Biochemist: The target is a glyoxalase from Actinomycetes: MGLKLTEVCIDAADIHALASWWSTVLGWPAEDTEDGDVLLRTPEGQGPNWLFLAVPEGKAVKNRIHFDFTPDDQQAEVDRMLGLGARRVDVGQTEQDSWVVLADPEGNEFCILAAQG

The starting antibody Fv, numbered sequentially along each chain, is: VH: DVQLQESGPSLVKPSQTLSLTCSVTGDSKKVELVSWIRKFPGNRLEYMGYVGYGGFTRYNPSLKSRISITRDTSKNQYYLDLNSVTTEDTATYYCANQYYDYWGQGTLVTVSA VL: DIVLTQSPATLSVTPGNSVSLSCRASQSVGSILHWYQQKSHESPRLLIKYASTLESGIPSRFRGRGRGTRFRLSINSVETEDFGMYFCQQIDGQLITFGGGTKLEIK

In silico complex, binder last:
């Protein structure tokens, strides 16, 4: 094994607010680190932890890497995330596409796929 | 821009069903999810529940099975039904969008014999 | 359920002075806490989202801070239009709750 994906790093203007938001959306616990970052711990065996790193700059263009999530119920999860402050965004998809594109409170795009039956 | 407006009776008798309508006009795309909130005499606010674009609902457990929130997408209208009301349901009722940055003006509903 | 406790219930202030309003959560809400103003005969108005982010169009004399269970809303140099009710709100993905409110009134 040559490489392991250890962490997904997310740059944010307000790491506590953004990490809290994702922690609530995903149900993954958030922890302050000794370096002043915020770590979002994934459940065992479900992928790398997310590390939130403070940066001064905001998002200027759409992300070229994004997350896809498979929900239990696409419409219910989209409604829940909108209530938490996600926004629907248009990054080139059409109404015929089965996925929904949302943005987190700092504008990072991600997709909610069609539910698996 | 977008406007939300509550409508319905201002007086309801105890044991009846309170039924309100939230009408969305203007840029209705800014409203994908509607919440109902009420303000009691004494200024306490209570979240009642919401209905989303997909029709999913979530209700305050304190209102149990007395509440129903529905929508008619063709009319851009959202409906609140509260069953078996008592005088303790006297309040000003508001609807708001998913971000709580657009609210209706509120409608006072008095529950009295 | 998460209970939000606001204090003081009433705060009397002379315009030009600064004030701080408190909101305490019964359990951690992270940073997902929002602040609203409601003046007489008006609908609630969103002031601050996610504990510290000022909503567009809100004067910079409003400032939020806090995380976890303890939050504060500060108003630097209170103006006459600032009098009214202030509410905190939390959203935990399952239930939305409001604090009992703080009334800001002229001294």
């Amino acid at each position: 094994m040559g490489l392991k994906l250890t962490e997904v790093c997310i740059d944010a203007a307000d790491i506590h607010a953004l990490a809290s938001w994702w922690s609530t959306v995903l149900g993954w616990p958030a922890e302050d680190t000794e370096d002043g970052d915020v770590l979002l711990r994934t459940p065992e065996g479900q992928g790398p932890n997310w590390l939130f790193l403070a940066v001064p700059e905001g998002k200027a263009v759409k992300n070229r890497i994004h997350f896809d999530f498979t929900p239990d119920d696409q419409q219910a999860e989209v409604d829940r995330m909108l209530g938490l402050g996600a926004r629907r965004v248009d990054v080139g998809q059409t109404e015929q596409d089965s996925w929904v594109v949302l943005a987190d409170p700092e504008g990072n795009e991600f997709c909610i796929l069609a539910a698996q039956g | 821009d977008v406007q939300l407006q509550e409508s319905g009776p201002s007086l309801v008798k105890p044991s009846q069903t309170l039924s309100l309508t939230c009408s969305v006009t203007g840029d209705s795309k800014k409203v994908e999810l509607v919440s109902w909130i009420r303000k009691f005499p004494g200024n306490r606010l209570e979240y009642m529940g919401y209905v989303g674009y997909g029709g999913f609902t979530r209700y305050n457990p304190s209102l149990k099975s007395r509440i129903s929130i529905t929508r008619d997408t063709s009319k851009n209208q959202y409906y609140l039904d509260l069953n078996s009301v008592t005088t303790e349901d006297t309040a000003t009722y508001y609807c708001a969008n998913q971000y709580y940055d657009y609210w209706g003006q509120g409608t006072l509903v008095t529950v009295s014999a | 359920d998460i209970v939000l406790t606001q204090s003081p219930a009433t705060l009397s202030v002379t315009p030009g002075n600064s004030v701080s309003l408190s909101c305490r959560a019964s359990q951690s809400v992270g940073s997902i806490l929002h602040w609203y103003q409601q003046k007489s005969h008006e609908s609630p108005r969103l002031l601050i989202k996610y504990a510290s982010t000022l909503e567009s169009g809100i004067p910079s004399r409003f400032r939020g801070r806090g995380r976890g269970t303890r939050f504060r809303l500060s108003i630097n140099s209170v103006e006459t239009e600032d009098f009214g009710m202030y509410f905190c709100q939390q959203i935990d993905g399952q239930l939305i709750t409001f604090g009992g409110g703080t009334k800001l009134e002229i001294k």

Structural biologist: All structures and binding effects here are computed predictions, not measurements.

Biochemist: What does VH F56T do in CDR-H2?

Structural biologist: It outperforms the start in silico and becomes the running best. Phe56 rests only on target Ala76. Threonine keeps that contact, adds target Gln75 and hydrogen-bonds to target Asp79. A small hydroxyl side chain seems to suit this polar stretch of helix better than a ring.

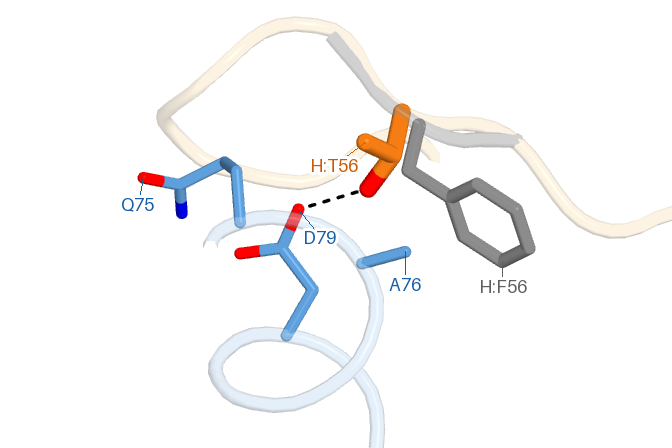
VH F56T, with the old side chain gray, the new one orange, and target Gln75, Ala76 and Asp79 blue. Each close-up shows one of several predicted models, with close polar atoms joined by dashes; the description keeps to bonds found in a majority of the models.

Biochemist: And VH Y99I with VL I91S, in the two CDR3 loops?

Structural biologist: The pair ranks better and is kept. Yet VH Ile99 gives up tyrosine's contacts with target Gly85, Ala86 and Arg87, and VL Ser91 only grazes target Leu84, where isoleucine packed. Elsewhere, VH Tyr53 gains a hydrogen bond to target Arg88, and the VH Thr56 backbone gains one to target Asp79. Smaller residues may let the Fv settle differently, but neither substitution can be credited alone.

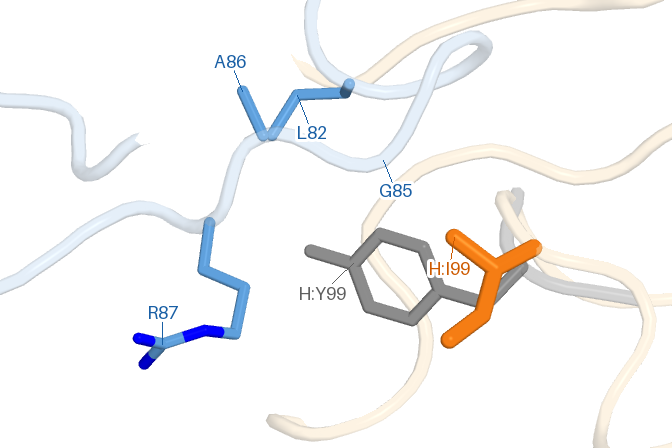
VH Y99I beside target Leu82, Gly85, Ala86 and Arg87.

Biochemist: How does VH G52P fare?

Structural biologist: Predicted binding is reduced, so glycine stays. Proline presses on target Asp79, which glycine hardly reaches, but VH Leu33 and the VH Tyr53 backbone lose their hold on that aspartate. The rigid ring probably distorts CDR-H2.

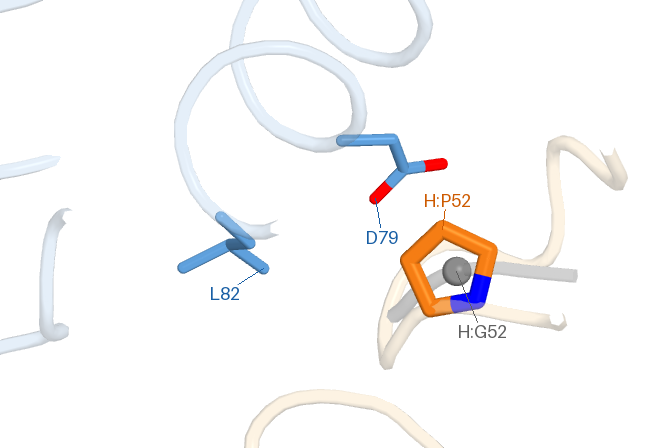
VH G52P with target Asp79 and Leu82.

Biochemist: What about VH G54P with VL G30K?

Structural biologist: That ranks far worse and is dropped. The complex cannot be modelled reliably, so there are no new contacts to read. The VH Gly54 backbone bonds to target Asp79, and proline lacks the amide hydrogen for that. This is a plausible cause, though the lysine, introduced near target Ser20, may contribute.

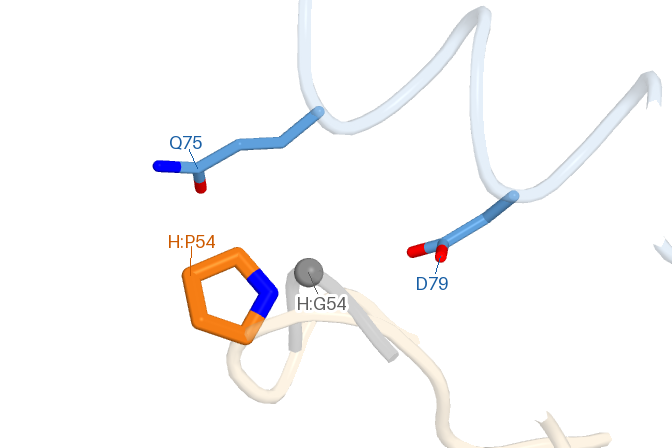
VH G54P with target Gln75 and Asp79.

Biochemist: What comes of VH Y53L/G54L?

Structural biologist: Predicted binding is essentially unchanged, and the running best stands. Both leucines keep the backbone bonds to target Asp79. Leu53 still lies against target Leu82 and Arg88 but loses the hydrogen bond to the latter, while Leu54 adds packing with target Gln75, Val78 and Asp79. Gains and losses appear to cancel.

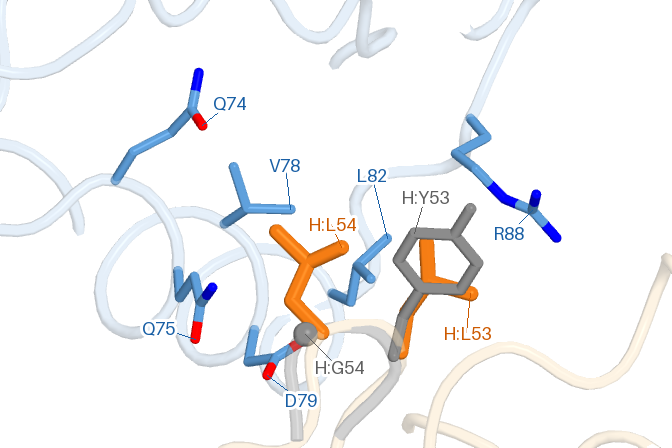
VH Y53L/G54L among target Gln74, Gln75, Val78, Asp79, Leu82 and Arg88.

Biochemist: And VL Y50H, in CDR-L2?

Structural biologist: The modelled interface deteriorates, so tyrosine remains. It spans target Trp21 and Pro105 and hydrogen-bonds to the backbone of target Leu84. Histidine retains only Pro105, presumably being too short to bridge the site.

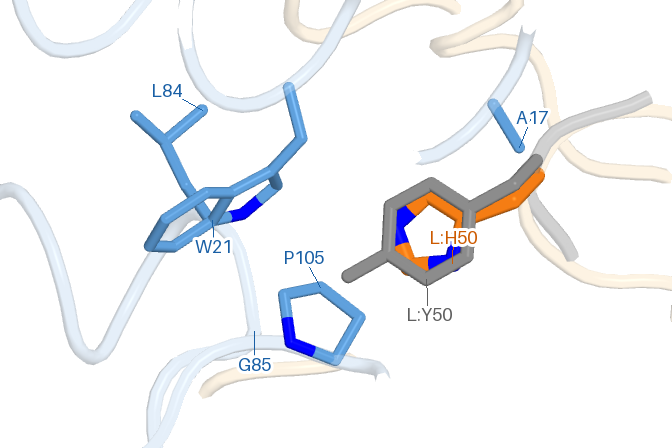
VL Y50H with target Ala17, Trp21, Leu84, Gly85 and Pro105.

Biochemist: Suppose VL Y50H comes with VH Q98W?

Structural biologist: That step is far inferior by the score and is discarded. Histidine again misses target Trp21 and Leu84. VH Trp98 meets target Gly83 where glutamine met Leu82, and hydrogen bonds to target Arg88 and Ser20 disappear elsewhere. The bulky indole seems to compound the histidine's cost.

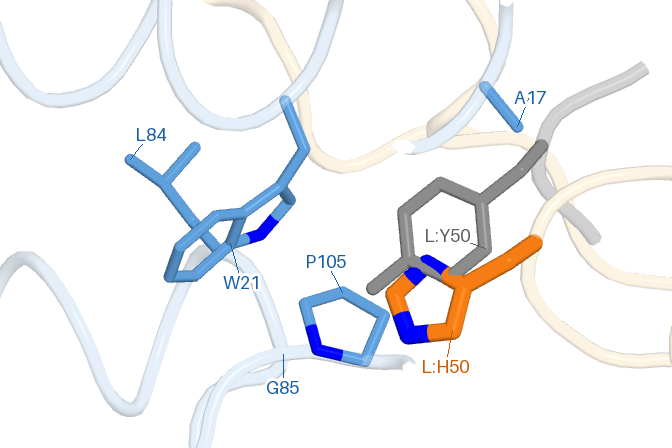
VL Y50H near target Ala17, Trp21, Leu84, Gly85 and Pro105.

Biochemist: How about VH T56S with VL Y50N?

Structural biologist: It underperforms in silico, and neither is kept. Serine still hydrogen-bonds to target Asp79 but, lacking threonine's methyl, loses target Gln75. Asparagine forfeits the tyrosine's contacts and merely brushes target Ala17. Either loss of packing could be responsible.

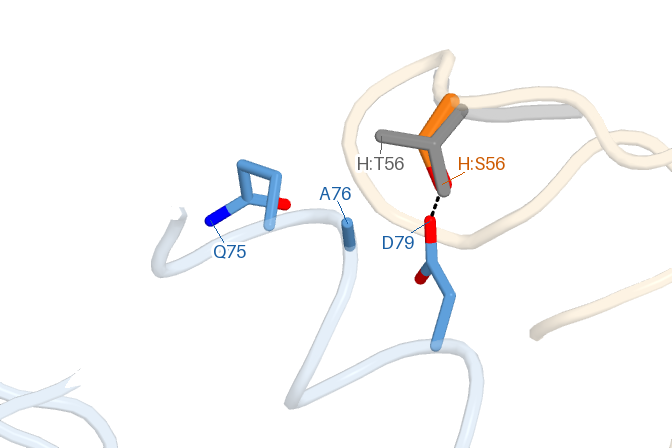
VH T56S beside target Gln75, Ala76 and Asp79.

Biochemist: And VH T56R alone?

Structural biologist: Predicted binding is sharply reduced, so Thr56 stays. No dependable bound arrangement emerges. Although arginine could in principle pair with target Asp79, its long side chain probably fits poorly where threonine sits close against the helix.

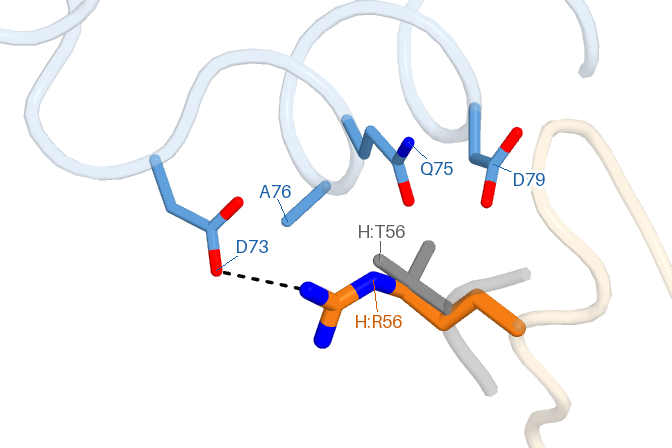
VH T56R with target Asp73, Gln75, Ala76 and Asp79.

Biochemist: What happens with VH Y53F and VL I32V?

Structural biologist: They rank worse and are set aside. Phenylalanine still leans on target Arg88 but has no hydroxyl to bond with it. Valine, in CDR-L1, keeps target Ser20 and loses Trp21, while VL Ser52 lets go of target Asp14. The two substitutions' effects cannot be separated.

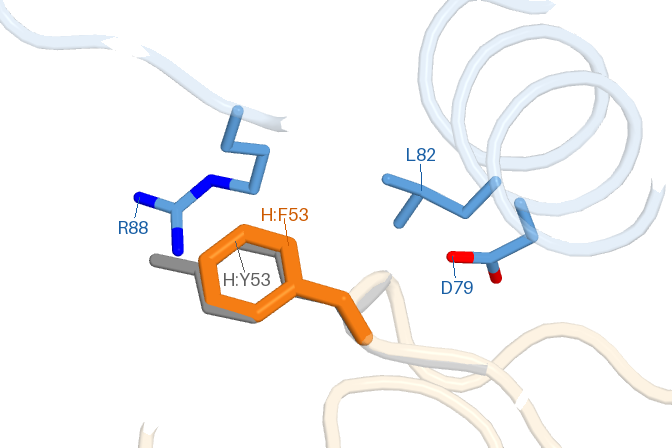
VH Y53F with target Asp79, Leu82 and Arg88.

Biochemist: And VH E32D with VL Q94Y?

Structural biologist: The modelled interface improves, giving a new running best. In CDR-H1, aspartate preserves the salt bridge to target Arg88 and adds contact with target Leu82. VH Gln98 trades packing for hydrogen bonds to the target backbone at Leu82 and Ala86, and the VH Gly55 backbone engages target Asp79, though VH Tyr53 loses its Arg88 bond. The shorter acid may draw the loops closer. VL residue 94 makes no stable contact before or after, but a contribution cannot be excluded.

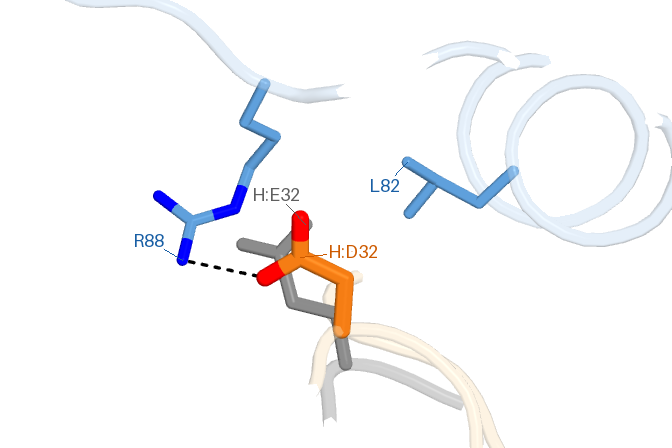
VH E32D beside target Leu82 and Arg88.

Biochemist: What does VL G30W/D92F do?

Structural biologist: It is inferior by the score and goes no further. Tryptophan reaches target Ser20 and Ala30, where glycine offered little. However, phenylalanine replaces a hydrogen bond to target Thr24 with packing, and VL Ser31 loses its backbone bond to target Ser20. The added surface apparently fails to repay those polar contacts.

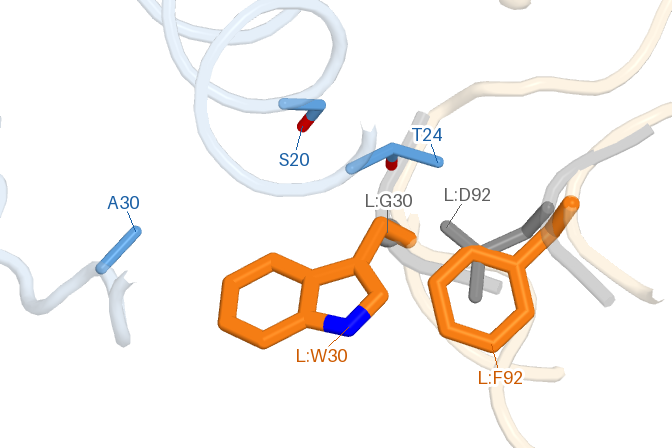
VL G30W/D92F with target Ser20, Thr24 and Ala30.

Biochemist: How does VL V29F/L95N compare?

Structural biologist: Predicted binding is improved, and both carry forward. Val29 only skims target Ser20, whereas Phe29 lies against the target loop of Gly27, Trp28 and Pro29, a plausible seat for an aromatic ring. The backbones of VL Gly30 and Ser31 now bond to target Thr24, replacing VL Asp92 there, and that of VL Gly93 bonds to target Arg80. VL residue 95 has no lasting contact either way, but might reshape CDR-L3, so the credit belongs to the pair.

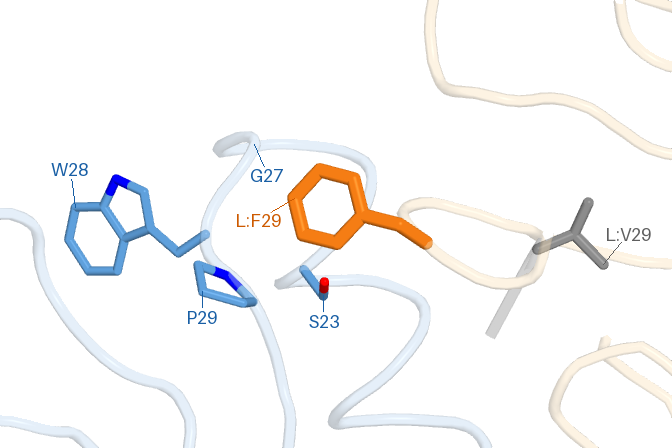
VL V29F, with the old binder laid onto the new pose, near target Ser23, Gly27, Trp28 and Pro29.

Biochemist: And VL S31G/S52T?

Structural biologist: It ranks about level with the running best and is not adopted. Threonine preserves serine's hydrogen bond to target Asp14. Gly31 loses the backbone bonds to target Ser20 and Thr24, and the contacts do not explain why that costs so little.

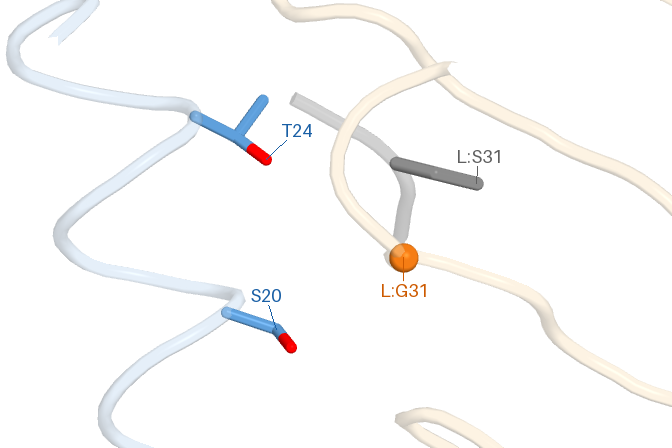
VL S31G beside target Ser20 and Thr24.

Biochemist: What about VH L33I with VL F29A?

Structural biologist: This step underperforms in silico and is dropped. Isoleucine holds target Asp79 and Leu82 but misses Gly83. Alanine abandons the target loop around Trp28, and both CDR-L1 backbone bonds to target Thr24 vanish. That fits an anchoring role for VL Phe29 without isolating it.

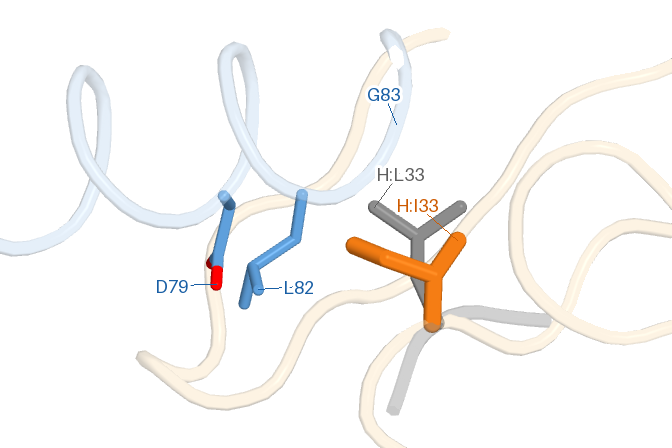
VH L33I with target Asp79, Leu82 and Gly83.

Biochemist: What is the effect of VH G52S?

Structural biologist: It ranks worse, so Gly52 is retained. Serine gains a hydrogen bond to target Asp79, but VH Leu33 and the VH Tyr53 backbone lose their contacts with it, just as with proline. A side chain here seems to disturb its neighbours' grip.

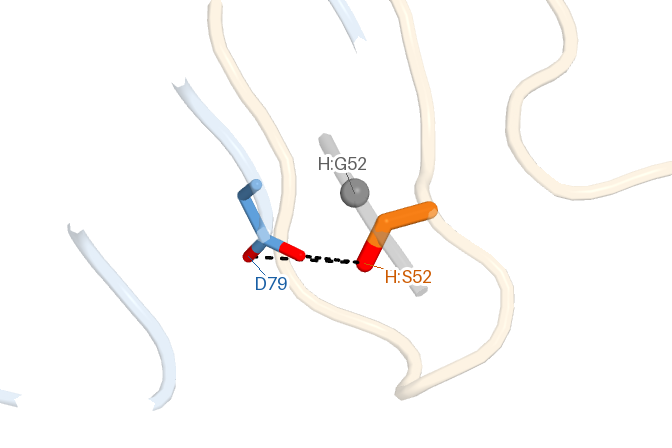
VH G52S beside target Asp79.

Biochemist: And VH I99V with VL Y50Q?

Structural biologist: The modelled interface deteriorates, and neither is taken up. VH Ile99 by now packs against target Leu84, which the shorter valine misses. Glutamine exchanges the tyrosine's contacts for a hydrogen bond to the backbone of target Ala17, and VH Leu33 loses its packing too. Reduced hydrophobic contact is a likely cause.

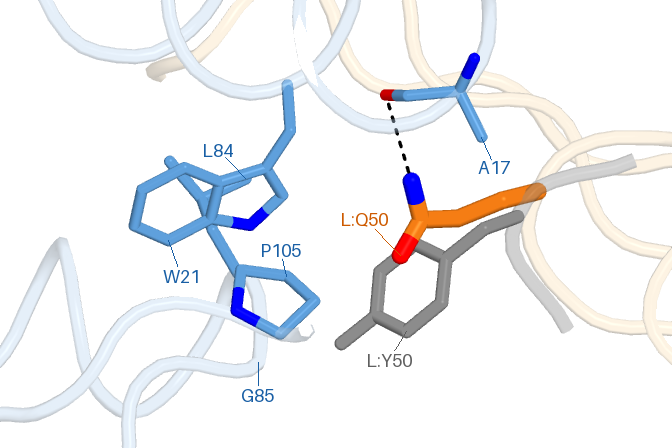
VL Y50Q with target Ala17, Trp21, Leu84, Gly85 and Pro105.

Biochemist: Which design is best overall?

Structural biologist: The one carrying VH E32D/F56T/Y99I and VL V29F/I91S/Q94Y/L95N. It ranks far better than the start, and its interface is predicted with confidence: VH: DVQLQESGPSLVKPSQTLSLTCSVTGDSKKVDLVSWIRKFPGNRLEYMGYVGYGGTTRYNPSLKSRISITRDTSKNQYYLDLNSVTTEDTATYYCANQIYDYWGQGTLVTVSA VL: DIVLTQSPATLSVTPGNSVSLSCRASQSFGSILHWYQQKSHESPRLLIKYASTLESGIPSRFRGRGRGTRFRLSINSVETEDFGMYFCQQSDGYNITFGGGTKLEIK

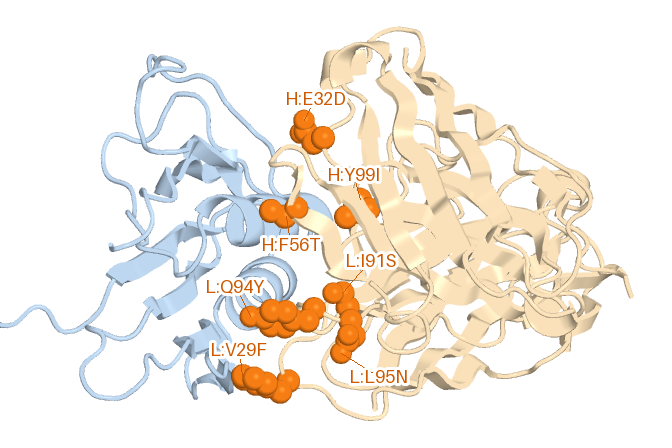
The final complex, with the target pale blue, the binder pale orange and side chains that differ from the start as orange spheres.

Biochemist: So what does this target want from a binder?

Structural biologist: The predictions favor a CDR-H2 that surrounds target Asp79 with backbone hydrogen bonds from VH residues 53 to 56, with glycine at 52 and a compact threonine at 56. They also favor a short acid at VH 32 facing target Arg88, with VH Leu33, Gln98 and Ile99 engaging the target from Leu82 to Ala86.

In VL, they favor tyrosine at 50, bridging target Trp21, Pro105 and the Leu84 backbone, and probably an aromatic at 29 against the target's Trp28 loop. VL Tyr94 also rests on target Arg80 in the final model. Several of these preferences come from paired substitutions, so they are less certain than those at VH 52, VH 56 and VL 50.

The models argue against proline in CDR-H2, arginine at VH 56, smaller polar replacements for VL Tyr50 and probably tryptophan at VH 98, and they suggest checking any new contact for the backbone hydrogen bonds it displaces.